Designing a nanobody against a bacterial thioredoxin family protein

This site on a thioredoxin family protein from Betaproteobacteria poses a problem of mixed chemistry. Tryptophan, proline and other nonpolar side chains lie among lysines, an aspartate and polar amides, so a binder must cover greasy surface while giving partners to the polar groups it buries. All structures and changes in binding described here are predictions, not measurements.

Target sequence: MTINKIAQGLHRLLLASLLVLGLAQAALAEPARAYTDAAFKAAMAEGKAVLVEVHADWCPACKKQAPLLDALSQEAPYTTIVRFRVDFDQPGTALKTLKVNSQASLLLFKGNKEIARSAFDLDPRSIRTMLAKAG

Starting nanobody: EVQLVESGGGLVQPGGSLRLSCVGSGRIESLESTGWYRQAPGQEPEFLARILYDGGTYYADSVKGRFTISRDLAKSTVYLQMDYLKPEDTAVYYCNARYFFSPDGAWGQGTQVTVSS

Predicted complex (target, then binder):
């Protein structure tokens, strides 16, 4: 057995270890994206669960809700939920299309249909229960 | 529930000015915000401007520089000053109130603004 064969074995073990560590670090959820009809339809067509958050920066409830959604989205069952944010004051057609009339609204979609919605939900247990419906 | 009554609409020539008033039945600073919207026939409602409980203001890009929101707390009134009016500003203008930590809000009945030569 030559020194080169031992060195090749060590390289393969080191590369495999780095790959496993890299995959674990890549599990973080992405932040919410700005809503567009096209991106929303594309995510739905891919069969993904989609969360739409209707948000206003001036709204105290929205300011409390946003970090709850960020934290819950890091939980393993929910990291694959695609998140969109609608600006309540400049929503384009989104509020009419989604039939939403208030900020701090959450809408959950799966299978090309809406499966849950809420308004002013600030309880992380309640939000988690809603997100679990996608799973 | 707060009652809102808009007034000050009317007919104005292009380039002219109008000031709209929204009188509320309660203290304006007890509302999370009071805002102005408009809707032309066959179009979606459009947000214009909002004033918060602490006096902070927000404007849609389409009217920034031409429209100014303000308030008089003693009169329970929110104003929309509209300058350099254009025919495309023709619409019914609505006042809207948002409550703290609630999906509920209130709308006024609207006031017609017509910009025409």
């Amino acid at each position: 057995m030559t020194i080169n064969k031992i060195a090749q074995g060590l390289h393969r073990l080191l590369l495999a270890s780095l790959l496993v560590l890299g995959l674990a670090q890549a599990a973080l959820a992405e932040p919410a994206r700005a809503y567009t009809d096209a991106a929303f339809k594309a995510a739905m067509a891919e069969g993904k669960a989609v969360l739409v958050e209707v948000h206003a920066d001036w709204c105290p409830a929205c300011k409390k809700q946003a970090p709850l959604l960020d934290a819950l989205s890091q939980e393993a069952p929910y990291t694959t939920i695609v998140r969109f944010r609608v600006d309540f004051d400049q929503p384009g057609t989104a509020l009419k299309t989604l039939k939403v009339n208030s900020q701090a609204s959450l809408l959950l979609f799966k299978g090309n249909k809406e499966i849950a919605r809420s308004a002013f939900d600030l309880d992380p247990r309640s939000i988690r229960t809603m997100l679990a419906k996608a799973g | 529930e707060v009652q809102l009554v808009e007034s000050g609409g009317g007919l104005v020539q292009p380039g002219g000015s109008l000031r709209l008033s929204c009188v509320g039945s309660g203290r304006i600073e007890s509302l999370e915000s009071t805002g102005w919207y408009r809707q032309a026939p066959g179009q979606e409602p459009e947000f214009l401007a909002r004033i918060l409980y602490d006096g902070g203001t927000y404007y849609a890009d389409s009217v920034k520089g031409r429209f100014t929101i303000s308030r008089d707390l003693a009169k329970s009134t929110v104003y929309l000053q509209m300058d350099y009016l254009k025919p495309e500003d023709t619409a019914v203008y609505y006042c809207n109130a948002r409550y703290f930590f609630s999906p509920d809000g209130a709308w006024g009945q609207g006031t017609q603004v017509t910009v025409s030569s």

Numbering runs sequentially along each chain and follows no antibody scheme. Every mutation is in the binder, and each design is made from and compared with the incumbent, the best design so far.

1. The mutations are phenylalanine 101 to methionine and serine 102 to isoleucine, both in CDR3. Phe101 lies against the target's Pro60, Ala61, Lys64 and Leu122, while Ser102 grazes target Phe120. Is this design predicted to lose affinity? Result: Yes, predicted affinity falls. No reliable pose emerges. A flexible methionine may cover the patch less well than a flat ring, though isoleucine could share the blame.

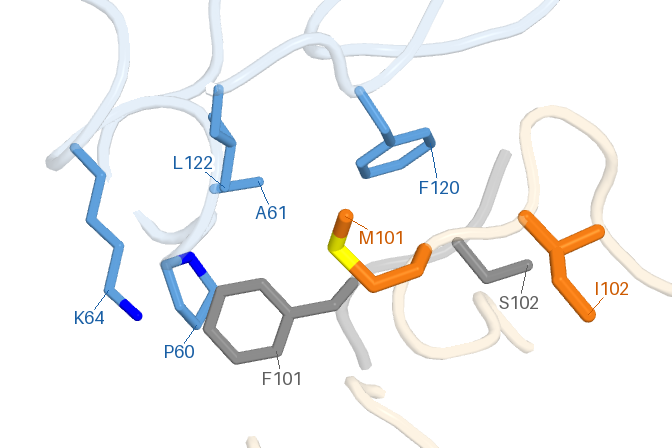
Phenylalanine 101 to methionine and serine 102 to isoleucine, with old side chains in gray, new ones in orange, and target residues, including Pro60, Lys64 and Phe120, in blue. Throughout, dashed lines are the polar contacts of just the one model drawn; a bond that most other predictions lack is treated as absent in the text.

2. Next come phenylalanine 101 to tyrosine and proline 103 to tyrosine. Phe101 covers the patch around target Pro60, and Pro103 rests on target Ala119 and Phe120. What happens to predicted binding? Result: Decline. The binder's placement is uncertain. Replacing proline frees the backbone and adds bulk, which may unsettle CDR3, but this design cannot separate the two mutations.

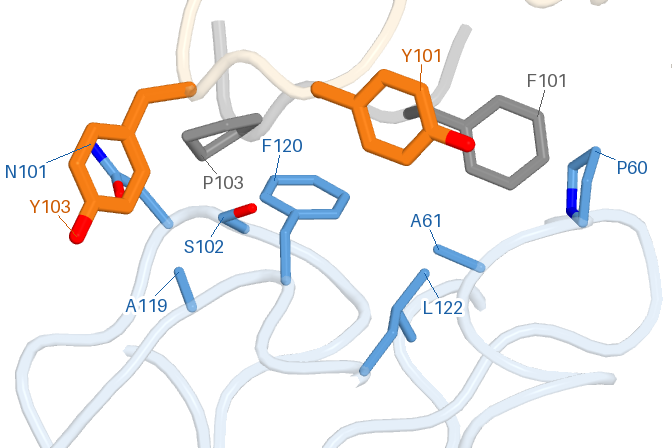
Phenylalanine 101 to tyrosine and proline 103 to tyrosine, near target Pro60, Ala119 and Phe120.

3. This design combines tyrosine 59 to tryptophan in CDR2 with arginine 98 to lysine and serine 102 to glycine in CDR3. Arg98 hydrogen-bonds to target Gln103, while Tyr59 and Ser102 only brush target Gln90 and Phe120, respectively. Should we expect it to keep, gain or lose binding? Result: It is likely to lose a great deal. Its contacts cannot be assigned. Lysine keeps the charge but lacks arginine's reach and flat array of hydrogen-bond donors, one possible cause among the three changes.

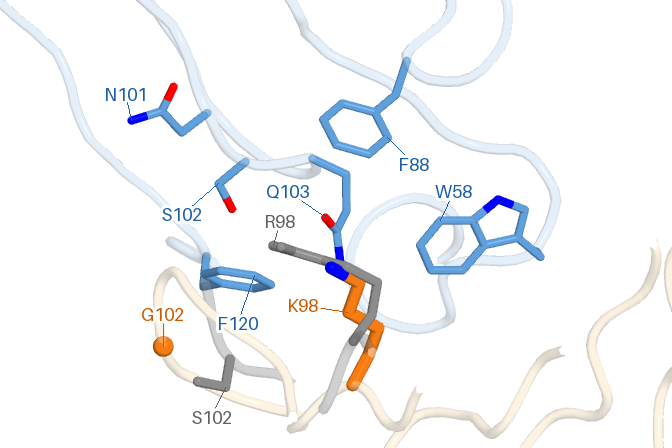
Arginine 98 to lysine and serine 102 to glycine, near target Phe88, Gln103 and Phe120.

4. The mutations are arginine 50 to lysine and tyrosine 58 to isoleucine in CDR2, plus phenylalanine 101 to isoleucine. Arg50 and Tyr58 both lean on the target's Trp58, Arg50 forms a salt bridge with target Asp89, and Phe101 covers the Pro60 patch. Does predicted affinity drop? Result: Yes, sharply. No dependable complex is modelled. Arginine can lie flat on an indole ring while pairing with a carboxylate, a double role that lysine may fill poorly. Two aromatic rings also disappear, so the cause stays open.

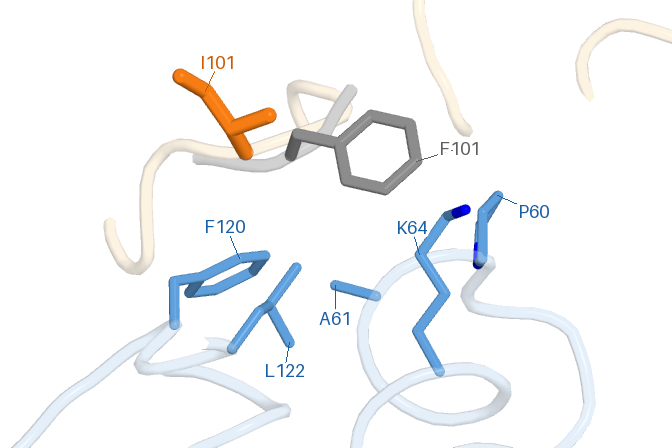
Phenylalanine 101 to isoleucine, overlaid on the earlier design's pose beside target Pro60, Ala61 and Leu122.

5. Here the changes are serine 33 to asparagine in CDR1, tyrosine 58 to phenylalanine and tyrosine 59 to glutamate. Ser33 skims target Trp58, binder Tyr58 rests against it, and Tyr59 grazes target Gln90. What word describes the predicted effect on binding? Result: Decline, and a large one. The pose is unresolved, and the modest contacts at stake do not explain so great a loss.

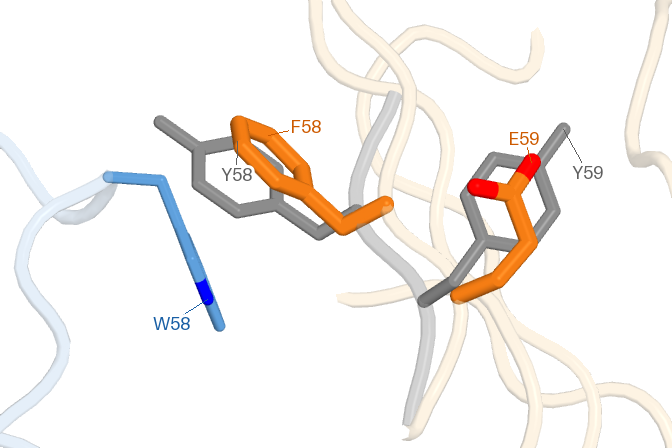
Tyrosine 58 to phenylalanine and tyrosine 59 to glutamate, overlaid on the earlier design's pose beside target Trp58.

6. This design carries tyrosine 58 to valine, phenylalanine 101 to tyrosine and serine 102 to valine. The old residues respectively touch target Trp58, cover the Pro60 patch and brush target Phe120. Is binding expected to hold, rise or fall? Result: It is likely to rise greatly, and this design becomes the incumbent with all three mutations. Val58 still meets target Trp58, Tyr101 lies on target Pro60, Ala61 and Leu122 but no longer Lys64, and Val102 only grazes Phe120. These contacts do not explain the gain or single out a mutation. Since Tyr101 is accommodated here, suspicion in design 2 shifts toward the replacement of Pro103.

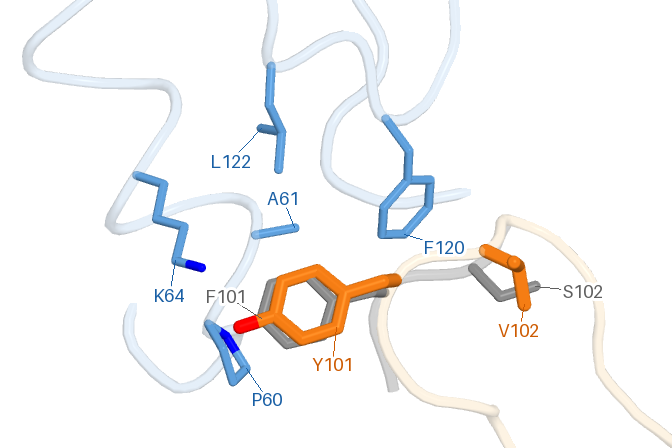
Phenylalanine 101 to tyrosine and serine 102 to valine, near target Pro60, Ala61, Phe120 and Leu122.

7. The mutations are arginine 50 to histidine, arginine 98 to leucine and tyrosine 101 to tryptophan. Arg50 engages target Trp58 and Asp89, Arg98 now touches target Phe88 as well as bonding to Gln103, and Tyr101 covers the Pro60 patch. Is affinity predicted to suffer? Result: Yes, severely. The binder finds no convincing position. Histidine is short and mostly neutral, and leucine's side chain cannot hydrogen-bond, so both polar links are probably lost. Tryptophan cannot be judged separately.

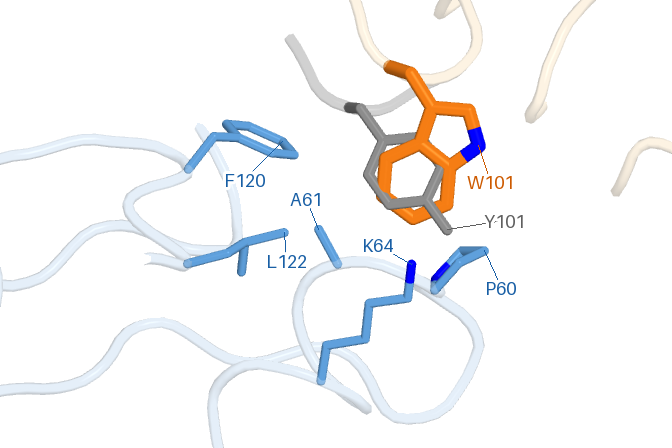
Tyrosine 101 to tryptophan, overlaid on the earlier design's pose beside target Pro60, Lys64 and Leu122.

8. Now take arginine 50 to glutamine, leucine 52 to glutamate and arginine 98 to serine. Arg50 and Leu52, in CDR2, flank target Trp58, and the arginines bond to target Asp89 and Gln103, respectively. How does modelled binding respond? Result: Decline, by a wide margin. No trustworthy pose results. Removing two positive charges and adding a negative one plausibly disfavors a surface bearing Asp89, and glutamate is a poor substitute for leucine against an indole.

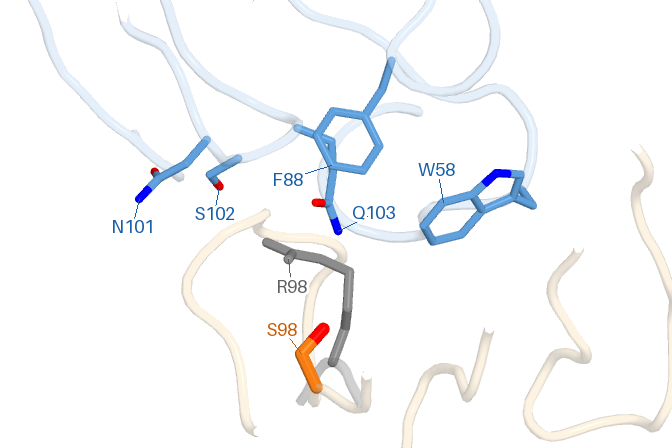
Arginine 98 to serine, overlaid on the earlier design's pose beside target Trp58, Phe88 and Gln103.

9. This design has leucine 52 to methionine, tyrosine 101 to asparagine and valine 102 to serine. Leu52 contacts target Trp58, Tyr101 spans target Pro60, Ala61 and Leu122, and Val102 skims Phe120. Would you expect binding to be kept, gained or lost? Result: Much of it is likely to be lost. The interface cannot be modelled with confidence. A small polar amide at 101 would leave the nonpolar patch poorly covered, making it the leading suspect.

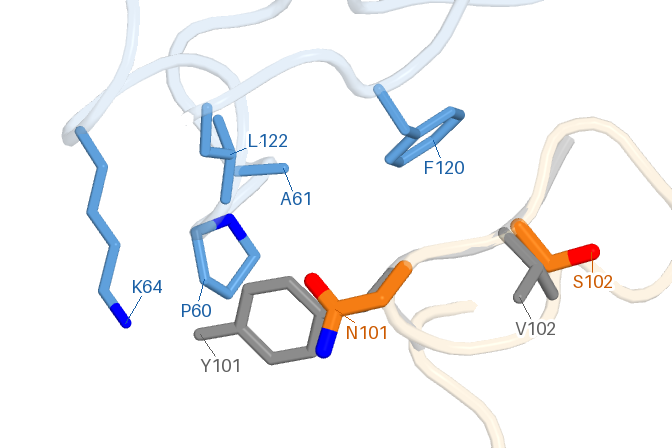
Tyrosine 101 to asparagine and valine 102 to serine, near target Pro60, Phe120 and Leu122.

10. The mutations are glutamate 32 to arginine in CDR1, arginine 50 to glycine and tyrosine 101 to phenylalanine. Glu32 lies against target Trp58 and Pro60 and hydrogen-bonds to Gln103, Arg50 pairs with target Asp89, and Tyr101 covers the Pro60 patch. Is a loss of affinity predicted? Result: Yes, a large one. The docking is uncertain. Phenylalanine gave a defined interface in the starting design, so the charge reversal at 32 and the missing side chain at 50 seem likelier causes.

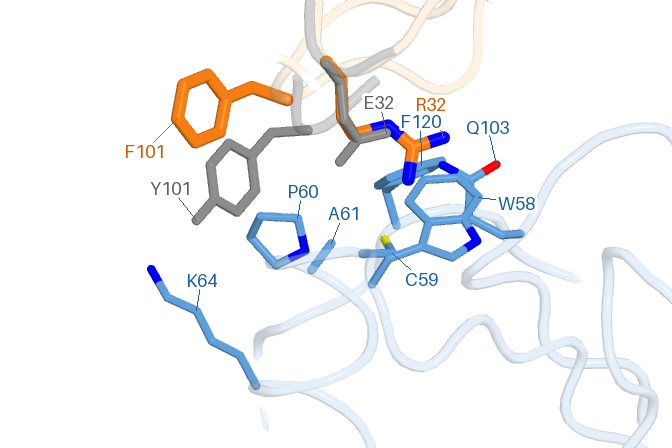
Glutamate 32 to arginine and tyrosine 101 to phenylalanine, overlaid on the earlier design's pose beside target Trp58, Pro60 and Gln103.

11. This design pairs valine 58 to tyrosine with tyrosine 101 to asparagine. Val58 touches target Trp58, and Tyr101 touches target Pro60, Ala61 and Leu122. Which word sums up the computed change in binding? Result: Decline, a steep one. No firm pose is found. Tyr58 fitted the starting interface, whereas Asn101 also appears in design 9, which again suggests that the patch needs a larger, less polar cover.

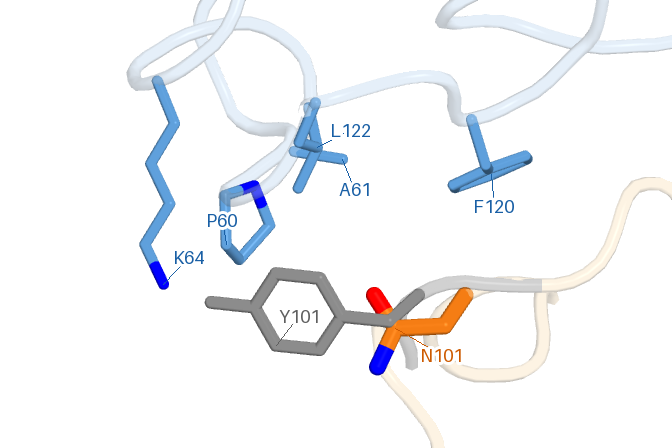
Tyrosine 101 to asparagine, near target Pro60, Ala61 and Leu122.

12. Three CDR3 neighbors change: tyrosine 101 to serine, valine 102 to tyrosine and proline 103 to tyrosine. Tyr101 covers the Pro60 patch, Val102 brushes target Phe120, and Pro103 sits on target Ala119 and Phe120. Is the design expected to keep, gain or lose binding? Result: It is likely to lose heavily. Its contacts remain undefined. Rings farther along the loop apparently cannot make up for removing both the ring at 101 and the rigid proline.

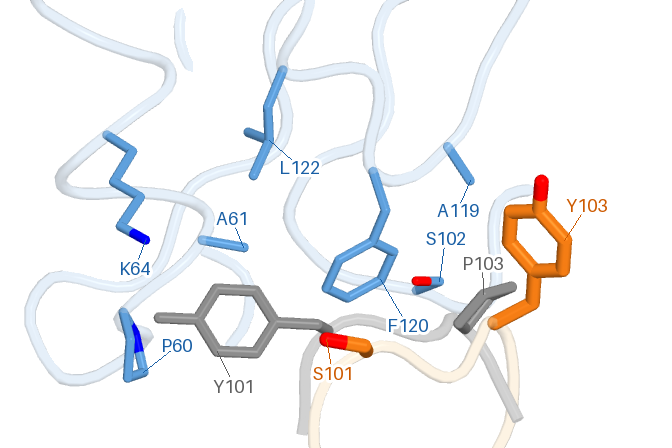
Proline 103 to tyrosine and tyrosine 101 to serine, overlaid on the earlier design's pose beside target Pro60, Ala119 and Phe120.

13. The mutations are leucine 52 to isoleucine, valine 58 to tyrosine and valine 102 to serine. Leu52 and Val58 both contact target Trp58, and Val102 grazes Phe120. Does this design lose predicted affinity? Result: No, it gains, and it becomes the incumbent. Ile52 and Tyr58 both meet target Trp58, Ser102 skims Phe120, and binder Glu32 now also touches target Cys59. Isoleucine's branching may suit the space beside the indole, though it is not tested alone. With 58 and 102 back to their starting residues, only Ile52 and Tyr101 differ from the start, which suggests that Tyr101 contributed to the gain in design 6.

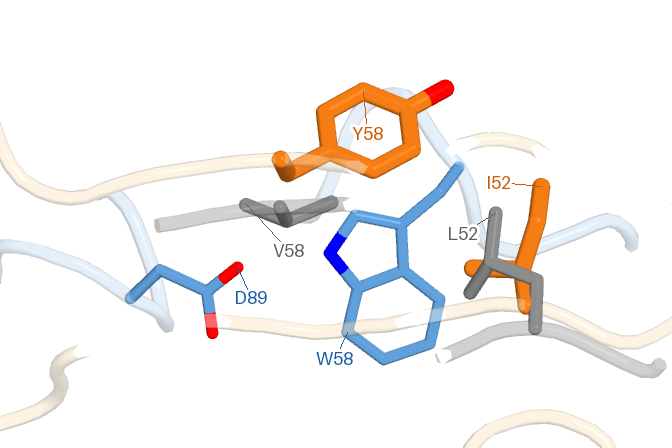
Valine 58 to tyrosine and leucine 52 to isoleucine, near target Trp58 and Asp89.

14. This design carries tyrosine 58 to valine and, in CDR3, glycine 105 to asparagine. Tyr58 leans on target Trp58, while Gly105 has no lasting contact with the target. What is the predicted consequence for binding? Result: Improvement. Both mutations pass into the new incumbent. Val58 now touches target Asp89 instead of Trp58, Asn105 makes no lasting contact, and binder Arg98 picks up contact with target Phe88. Asparagine might restrain the loop, or valine might allow closer seating, but the contacts do not decide between them.

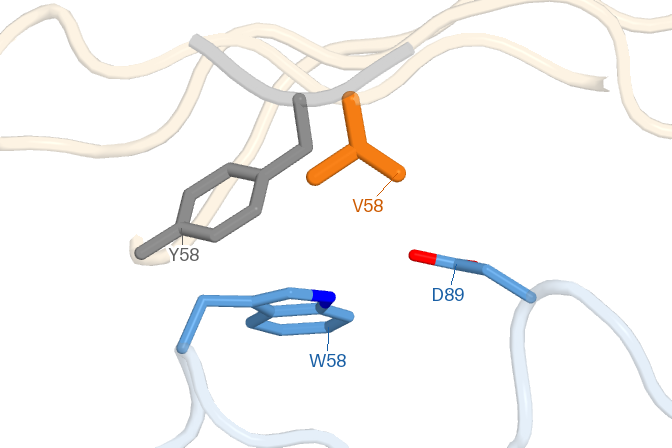
Tyrosine 58 to valine, near target Trp58 and Asp89.

15. The mutations are serine 33 to glutamate, isoleucine 52 to valine and arginine 98 to serine. Ser33 brushes target Trp58 and Ile52 rests against it. Arg98 lies on target Phe88 and hydrogen-bonds to target Gln103 and the backbone of target Asn101. Is binding expected to stay, strengthen or weaken? Result: It is likely to weaken greatly, so the incumbent stands. No credible pose is obtained. Serine is probably too short to maintain arginine's network, although the added charge at 33 and the smaller residue at 52 may also matter.

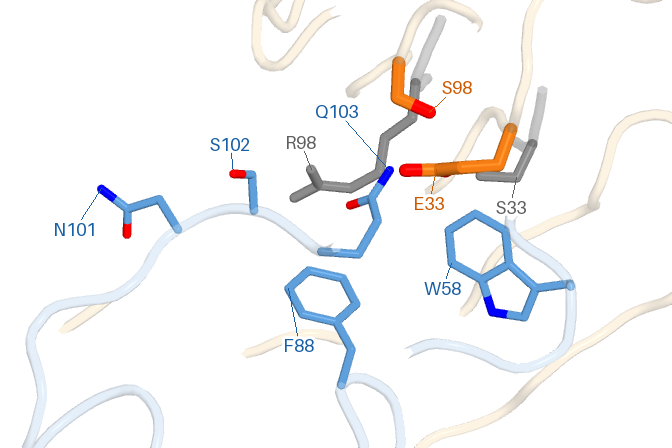
Arginine 98 to serine and serine 33 to glutamate, overlaid on the earlier design's pose beside target Trp58, Phe88 and Gln103.

The best design overall is design 14: EVQLVESGGGLVQPGGSLRLSCVGSGRIESLESTGWYRQAPGQEPEFLARIIYDGGTVYADSVKGRFTISRDLAKSTVYLQMDYLKPEDTAVYYCNARYFYSPDNAWGQGTQVTVSS

It differs from the start by leucine 52 to isoleucine, tyrosine 58 to valine, phenylalanine 101 to tyrosine and glycine 105 to asparagine, and its predicted binding is far better. In its confidently modelled interface, Tyr101 touches target Lys64 and hydrogen-bonds to it, which phenylalanine's side chain cannot do.

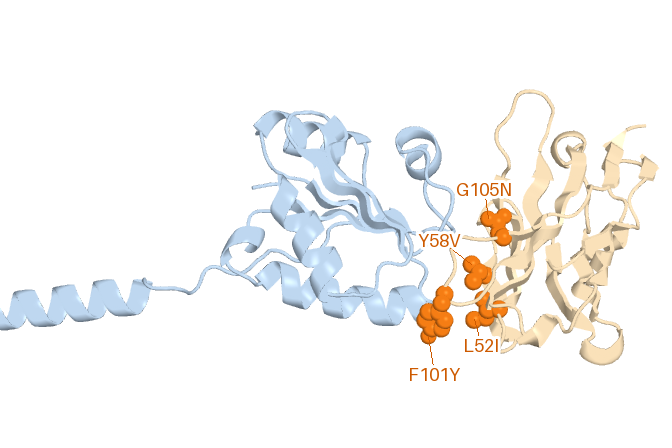
The whole final complex, with the target in pale blue, the binder in pale orange and the side chains that differ from the start as orange spheres.

For this target, the predictions favor surrounding its Trp58 with binder Glu32, Arg50 and a branched nonpolar residue at 52, with isoleucine in the best design. They favor arginine at both 50 and 98, the first pairing with target Asp89 and the second reaching target Phe88, Asn101 and Gln103. Binder position 101 appears to want tyrosine, with a ring for the target's Pro60, Ala61 and Leu122 and a hydroxyl for Lys64. Binder Tyr53 and Phe100 add cover over Pro60, Pro103 meets target Ala119 and Phe120, and framework Glu44 and Phe47 touch target Lys96 and Asp89, respectively. Binder position 58 accepts valine or tyrosine, and 102 accepts serine or valine. The predictions argue against replacing either arginine, even with lysine, and against a small or nonaromatic residue at 101, tyrosine at 103 or a charge reversal at 32. Because every design combines mutations, these preferences are inferences, strongest where several designs agree.